Interviewer: A glutamate on one strand of the bacterial ribosome maturation factor RimM stands out, a negative charge beside a patch of greasy side chains. That surface is our target, and the binder is a nanobody.

Target sequence: MAESAGGLLWAGKIVAPHGLKGGLKVRTSPDRFPLLENCRRLVLRHADGRLDPRQVMLAAAGKKGFFLRLRDVEEIDEAEKLCGCDILIDPAEIPEDPRDDRYPFKLIGLSVVDGRLGDLGTVEDFFTTAAHGILVVEGRFGEVLIPAIGRFLTEIDRERGIIVADLPEGLVATE

Starting nanobody: QVQLQESGGGLVQPGGSLRLSCAASGTDRPILALGWYRQAPGKERELVASIFGDDFTEYAESVEGRFTISRDNVKNTLYLQMNSLKPEDTAMYYCRDDRRRSWGQGTQVTVSS

Modelled complex:
Amino acid sequence: MAESAGGLLWAGKIVAPHGLKGGLKVRTSPDRFPLLENCRRLVLRHADGRLDPRQVMLAAAGKKGFFLRLRDVEEIDEAEKLCGCDILIDPAEIPEDPRDDRYPFKLIGLSVVDGRLGDLGTVEDFFTTAAHGILVVEGRFGEVLIPAIGRFLTEIDRERGIIVADLPEGLVATE
Amino acid sequence: QVQLQESGGGLVQPGGSLRLSCAASGTDRPILALGWYRQAPGKERELVASIFGDDFTEYAESVEGRFTISRDNVKNTLYLQMNSLKPEDTAMYYCRDDRRRSWGQGTQVTVSS
Repeated sequence: MAESAGGLLWAGKIVAPHGLKGGLKVRTSPDRFPLLENCRRLVLRHADGRLDPRQVMLAAAGKKGFFLRLRDVEEIDEAEKLCGCDILIDPAEIPEDPRDDRYPFKLIGLSVVDGRLGDLGTVEDFFTTAAHGILVVEGRFGEVLIPAIGRFLTEIDRERGIIVADLPEGLVATE
Repeated sequence: QVQLQESGGGLVQPGGSLRLSCAASGTDRPILALGWYRQAPGKERELVASIFGDDFTEYAESVEGRFTISRDNVKNTLYLQMNSLKPEDTAMYYCRDDRRRSWGQGTQVTVSS
């Protein structure tokens, strides 16, 4: 799986042209759909690592995947040249509104501090399970996976860049 | 790639017990979010129990008090102890690495009189 890089969040991979007029078929996971559906700008990462900012003209989920149209990609030949690129999204484009389904990705980059264990590290990613969302935190205990529920995440202070946590015993692997 | 292999399923009478195992391989790092799921015939797959970190656990309401999820980090193995089994517990049981979205192949549990 391609990963986030340089403060940008991985959102999918272009895998095929879609149609004759420059549409693009994207392979991704459903937890990335909120990022893709409402982004206005994204960054393509080419196989050689080159970053290629693009404007989104159309983004839509379909039965067989996710589809994009990008500015200045208007023919199938152009779309074919983009196959294999990773799609990255700048977290700065995510709204600050906690009610937006993209808001959990806005928490990436914040430090998590637990009342008992102290600094757990930085939120690096977010994913979902059948039960709830999960924050991926990386720090001095290694990777820590935290259910994103109010009982555990007691305060989010975006001005200080801190999430205050009250985690139950056993949630953090300390061995 | 993480690989998961379930075992321990079988046929058991109502009120009986089974212990499922899920052996994990293909990684040097601890798997920190593991779950047991089940799928009965004609139904959607549902979460049964989850374990996070060392031993933080959560259970579906239908199994709470009867099932216990645990793991052995030395053997890199996830367990589901199932007690007081009921016919409605009949299903194919799967383990999953929730972080990597990887599934095992499943093991059948059948509870019938």

How do they meet?

Designer: Every structure is computed, and each verdict on binding rests on prediction, not measurement. Numbering runs straight along each chain, with no antibody scheme. That glutamate is RimM's E143, near F127, V136 and L145. The nanobody's CDR1 and CDR3 cover this patch, while CDR2 lies along RimM's loop from P168 to T174. The best design so far is the template, initially the starting nanobody, and each mutant is built on it and compared with it.

Interviewer: Take A33L, in CDR1, where the alanine only grazes RimM's L145.

Designer: It scores far below the template, with no reliable pose. Leucine may be hard to fit in these surroundings, but there are no contacts to confirm that.

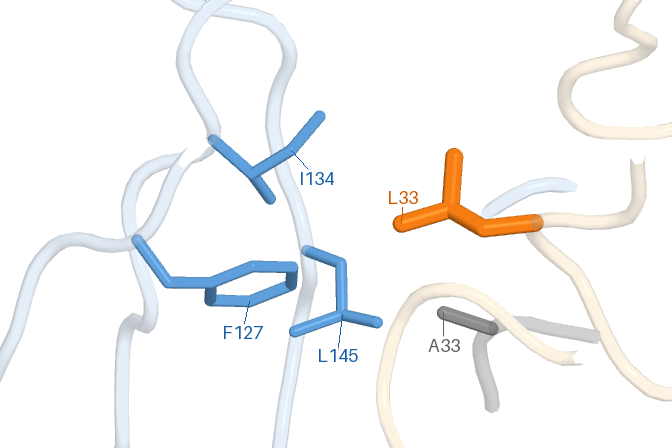
A33L near RimM's F127, I134 and L145, with the old side chain gray, the new one orange and target residues blue. Each close-up shows one of several predicted models, with close polar atoms joined by dashes; the description keeps to bonds found in a majority of the models.

Interviewer: What about R99I in CDR3? The arginine lies against the target's F127, V136 and L145 and forms a salt bridge with E143.

Designer: Far below as well, and the binder has no convincing placement. Arginine offers a long, greasy stem with a charged tip. Isoleucine keeps the grease but lacks the reach and charge, which probably both matter here.

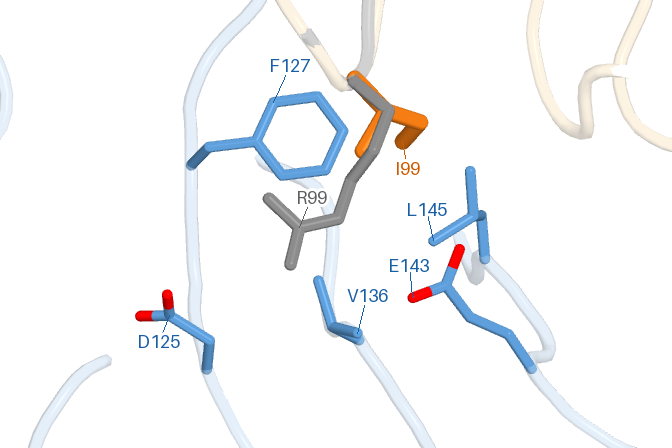
R99I overlaid on the template's pose, with RimM's F127, V136, E143 and L145.

Interviewer: And L32F/F56L/R99Y? Besides replacing that arginine, it changes CDR1's L32, which rests on RimM's E143 and L145, and CDR2's F56, which meets F152, P168 and L171.

Designer: The mutant scores far below the template and finds no dependable pose. Tyrosine cannot make the salt bridge, but any of the three mutations could be responsible.

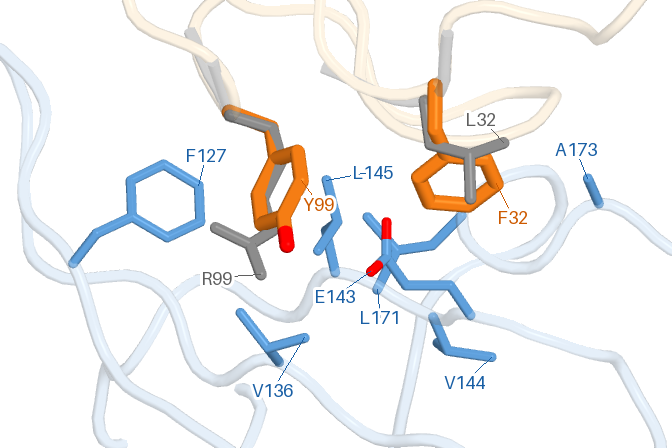
R99Y and L32F overlaid on the template's pose, near RimM's F127, E143 and L145.

Interviewer: L32V/G53D shortens that same leucine and replaces a CDR2 glycine that brushes the target's G170, L171 and A173.

Designer: This pair lands far below, with its docking uncertain. Valine may fall short of its partners, or aspartate may crowd the target's loop. I cannot separate the two.

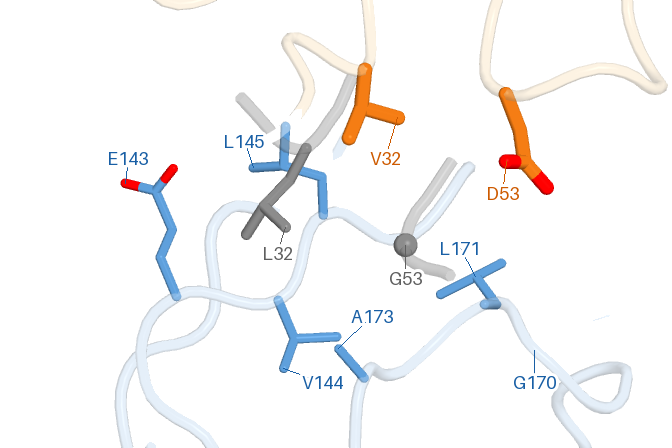
L32V and G53D with RimM's E143, L145, G170, L171 and A173.

Interviewer: How about F52L/R99E? F52, in CDR2, touches RimM's H132, I134, P147 and L171, and R99 is the arginine paired with E143.

Designer: It scores far below the template, again without a trustworthy pose. Putting a negative charge beside E143 is a plausible cause, although position 52 changes too.

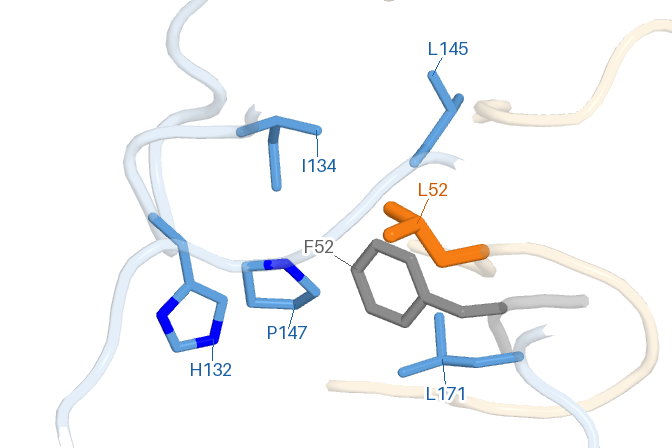
F52L among RimM's H132, I134, L145, P147 and L171.

Interviewer: D55S is in CDR2, where the aspartate's backbone hydrogen-bonds to the backbone of the target's G170.

Designer: That scores above the template and replaces it. Serine keeps the same bond, so the contacts don't explain the gain. Removing a negative charge near RimM's E169 may help.

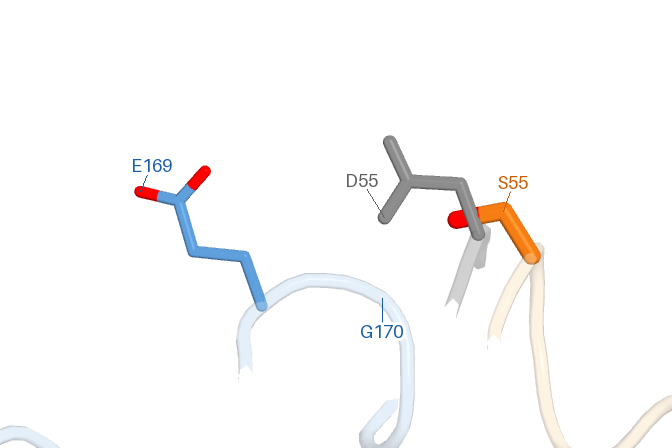
D55S beside RimM's E169 and G170.

Interviewer: Then D54S, next door? This aspartate also bonds backbone to backbone with G170, and it leans on the target's G170 and A173.

Designer: It scores about level, so D54 stays. Serine keeps the backbone bond and swaps the packing for another hydrogen bond to G170's backbone, apparently an even trade.

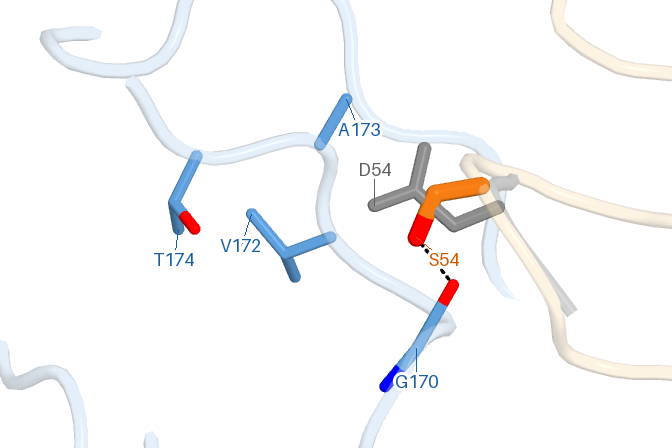
D54S with RimM's G170, V172, A173 and T174.

Interviewer: What does F52L do alone? In the current template, the ring contacts RimM's H132, I134 and L171.

Designer: The mutant scores above the template, and L52 is carried forward. Leucine keeps L171 and trades the others for L145 and P147, while the binder's R99 loses touch with L145. It may simply fit this hydrophobic spot better. The result also points to R99E as the likelier culprit in the earlier pair.

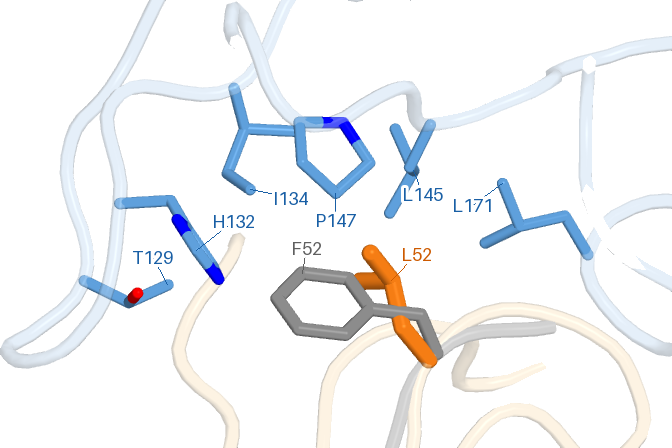
F52L with RimM's H132, I134, L145, P147 and L171.

Interviewer: And F56L alone, replacing the ring that sits against the target's F152, P168 and L171?

Designer: Below the template. Leucine retains F152 and L171 but exchanges P168 for P147, and the binder's E58 picks up A131. A broad ring probably covers the proline and its neighbors better.

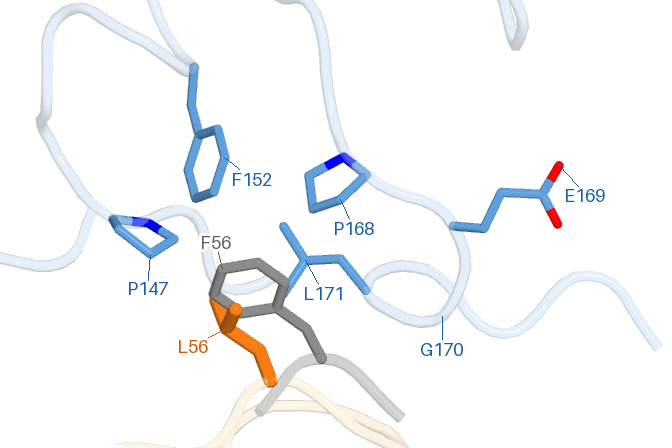
F56L near RimM's P147, F152, P168 and L171.

Interviewer: Consider A33L/F56Y/R101K. A33 now touches RimM's F127, and F56 has the partners we just named. R101, in CDR3, hydrogen-bonds to the target's S29 and pairs with D31, close to the like-charged R32.

Designer: Together they score above the template, and all three are adopted. L33 reaches I134 as well as F127, and Y56 keeps the ring's contacts. K101 holds the D31 salt bridge and touches M1, without the close approach to R32. The binder's R99 also regains L145. Fuller packing or less repulsion could explain it, but no single mutation earns the credit. Notice that A33L, so costly on the starting nanobody, is tolerated in this company.

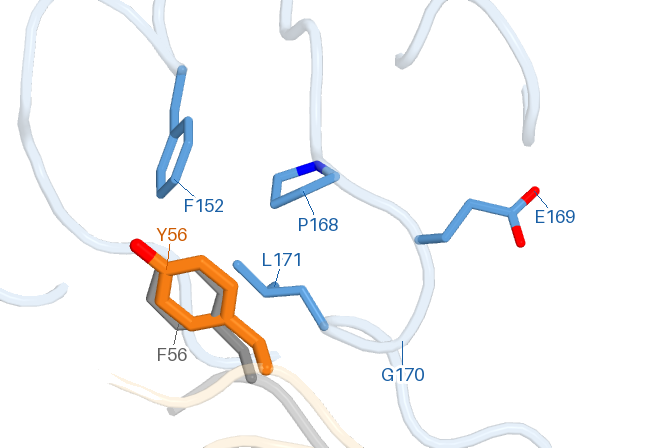
F56Y with RimM's F152, P168 and L171.

Interviewer: What of Y56V/R99P? The tyrosine covers the target's F152, P168 and L171, and the arginine spans F127, V136, L145 and E143.

Designer: Those score far below, and no credible pose emerges. Losing the ring and the salt bridge could each hurt, and proline may also distort CDR3.

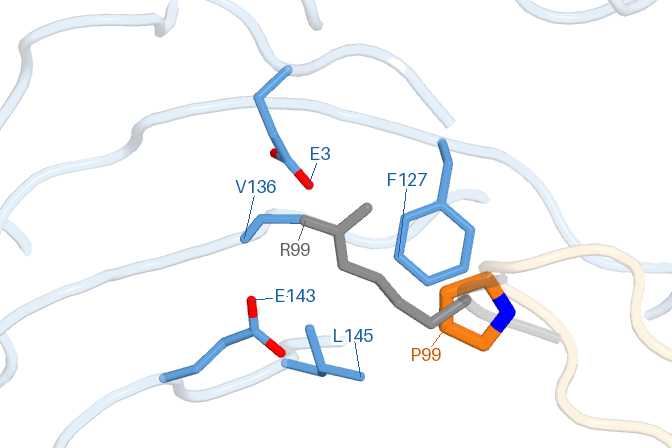
R99P overlaid on the template's pose, near RimM's F127, V136, E143 and L145.

Interviewer: With S55Y/K101D, we change the serine whose backbone binds RimM's G170 and the lysine that contacts M1 and D31.

Designer: The result is far below the template. Y55 keeps the backbone bond and packs against G170, though the binder's D54 loses A173. D101 makes no lasting contact. I suspect the charge reversal near the target's D31, but the tyrosine may share the blame.

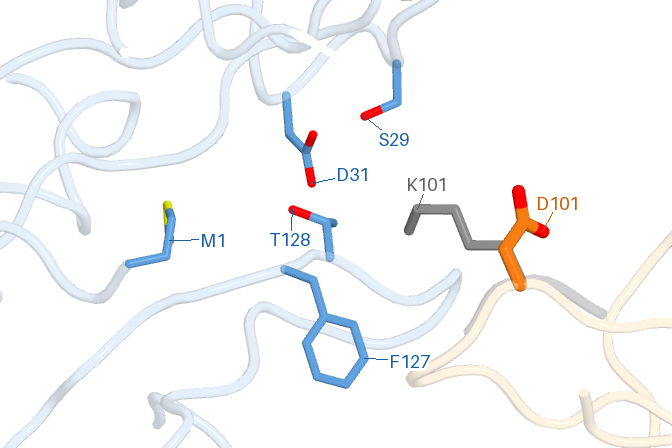
K101D with RimM's M1, S29, D31 and T128.

Interviewer: E58P removes a CDR2 glutamate that hydrogen-bonds to the target's H132. How does it fare?

Designer: It scores below. Proline has no steady partner, and the binder's Y56 takes up H132. D54 loses its packing on G170 and A173, while S55 gives up G170 for E169's backbone. Proline seems to disturb how the whole CDR2 loop sits.

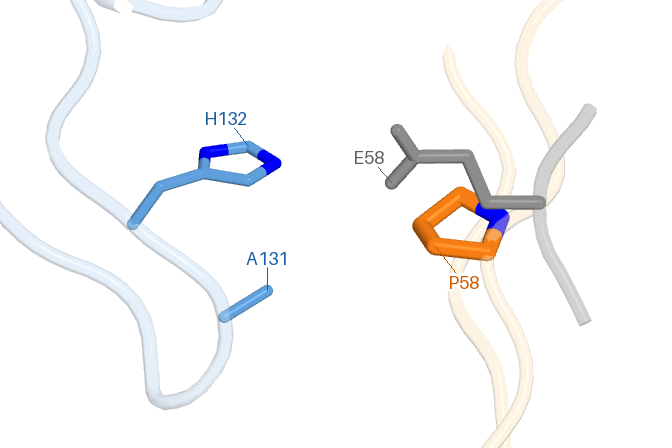
E58P beside RimM's A131 and H132.

Interviewer: And L52M, where leucine meets RimM's L145, P147 and L171?

Designer: The two score about the same, so leucine remains. Methionine touches the same residues, though the binder's L33 loses I134 and R99 loses L145. Either flexible, greasy side chain appears adequate.

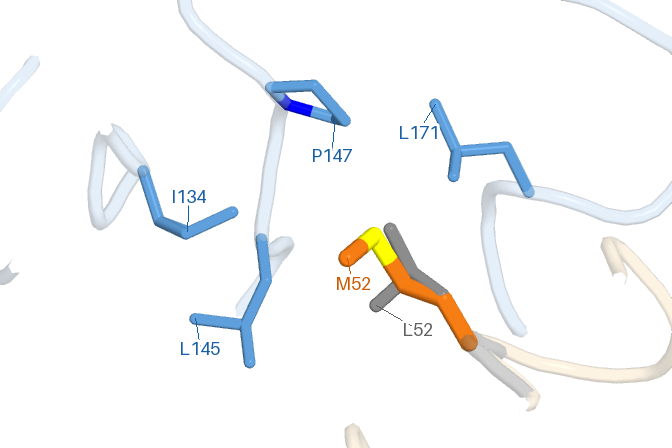
L52M with RimM's I134, L145, P147 and L171.

Interviewer: L33R/L52R/Y56S changes that leucine, the one on the target's F127 and I134, and the tyrosine on F152, P168 and L171.

Designer: This mutant falls far below the template, with no believable pose. It brings charges to hydrophobic surfaces and removes a ring. All are plausible costs, though none is isolated.

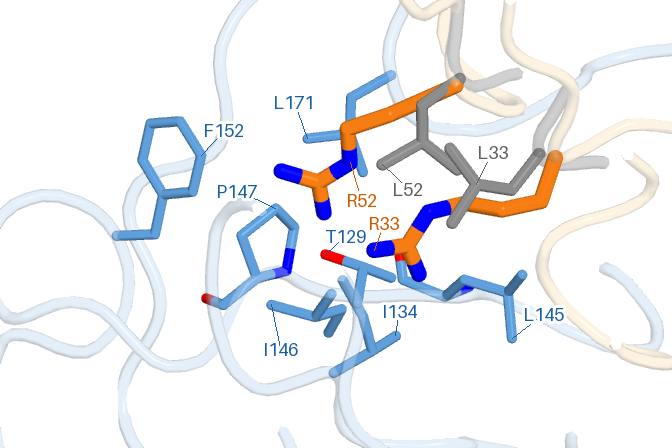
L52R and L33R overlaid on the template's pose, near RimM's I134, L145, P147 and L171.

Interviewer: What about L52Y/R99K? The leucine touches RimM's L145, P147 and L171, while the arginine lies on F127, V136 and L145 and pairs with E143.

Designer: It scores above the template and takes its place. Y52 packs against only P147. K99 drops L145 but keeps F127, V136 and the salt bridge, and now also packs along E143. Lysine preserves the long stem and positive tip, which probably explains why it is tolerated. The contacts don't reveal which mutation brings the gain.

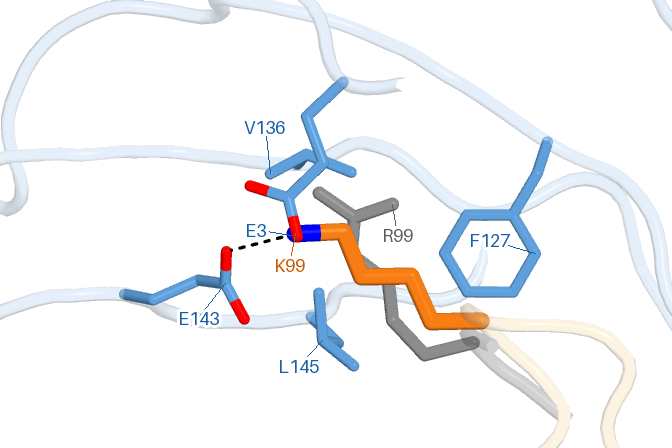
R99K with RimM's F127, V136, E143 and L145.

Interviewer: Which design comes out best overall?

Designer: That one, carrying A33L/F52Y/D55S/F56Y/R99K/R101K. It scores far above the starting nanobody, with a confidently predicted interface.

Final nanobody: QVQLQESGGGLVQPGGSLRLSCAASGTDRPILLLGWYRQAPGKERELVASIYGDSYTEYAESVEGRFTISRDNVKNTLYLQMNSLKPEDTAMYYCRDDKRKSWGQGTQVTVSS

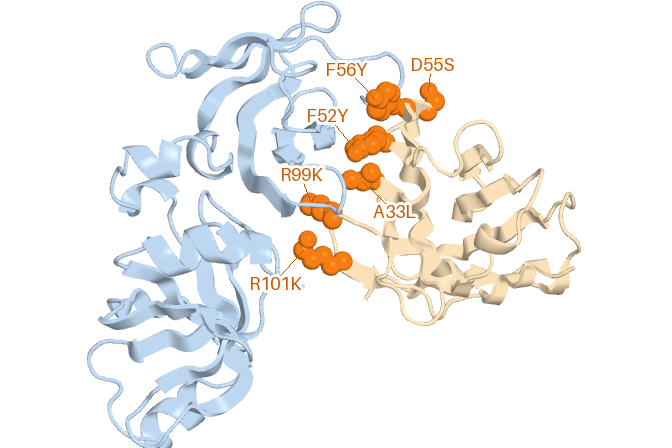
The final complex, with RimM pale blue, the nanobody pale orange and side chains that differ from the start as orange spheres.

Interviewer: So what does RimM want from a binder?

Designer: The predictions favor a long, positive side chain at binder position 99, crossing RimM's F127 and V136 to reach E143, and another positive charge at 101 for D31. They favor an aromatic ring at 56 against F152, P168 and L171. Position 52 accepts leucine, methionine or, alongside K99, tyrosine near P147. Leucines at 32 and 33 cover the strands, though L33 depends on context.

In CDR2, the models favor backbone bonds from 54 and 55 to the target's G170, serine over aspartate at 55, and E58 for H132. They argue against proline at 58, smaller side chains at 56 and giving up the positive charge at 99. On evidence from combined mutations only, they also discourage acids at 99 or 101 and charges at 33 or 52.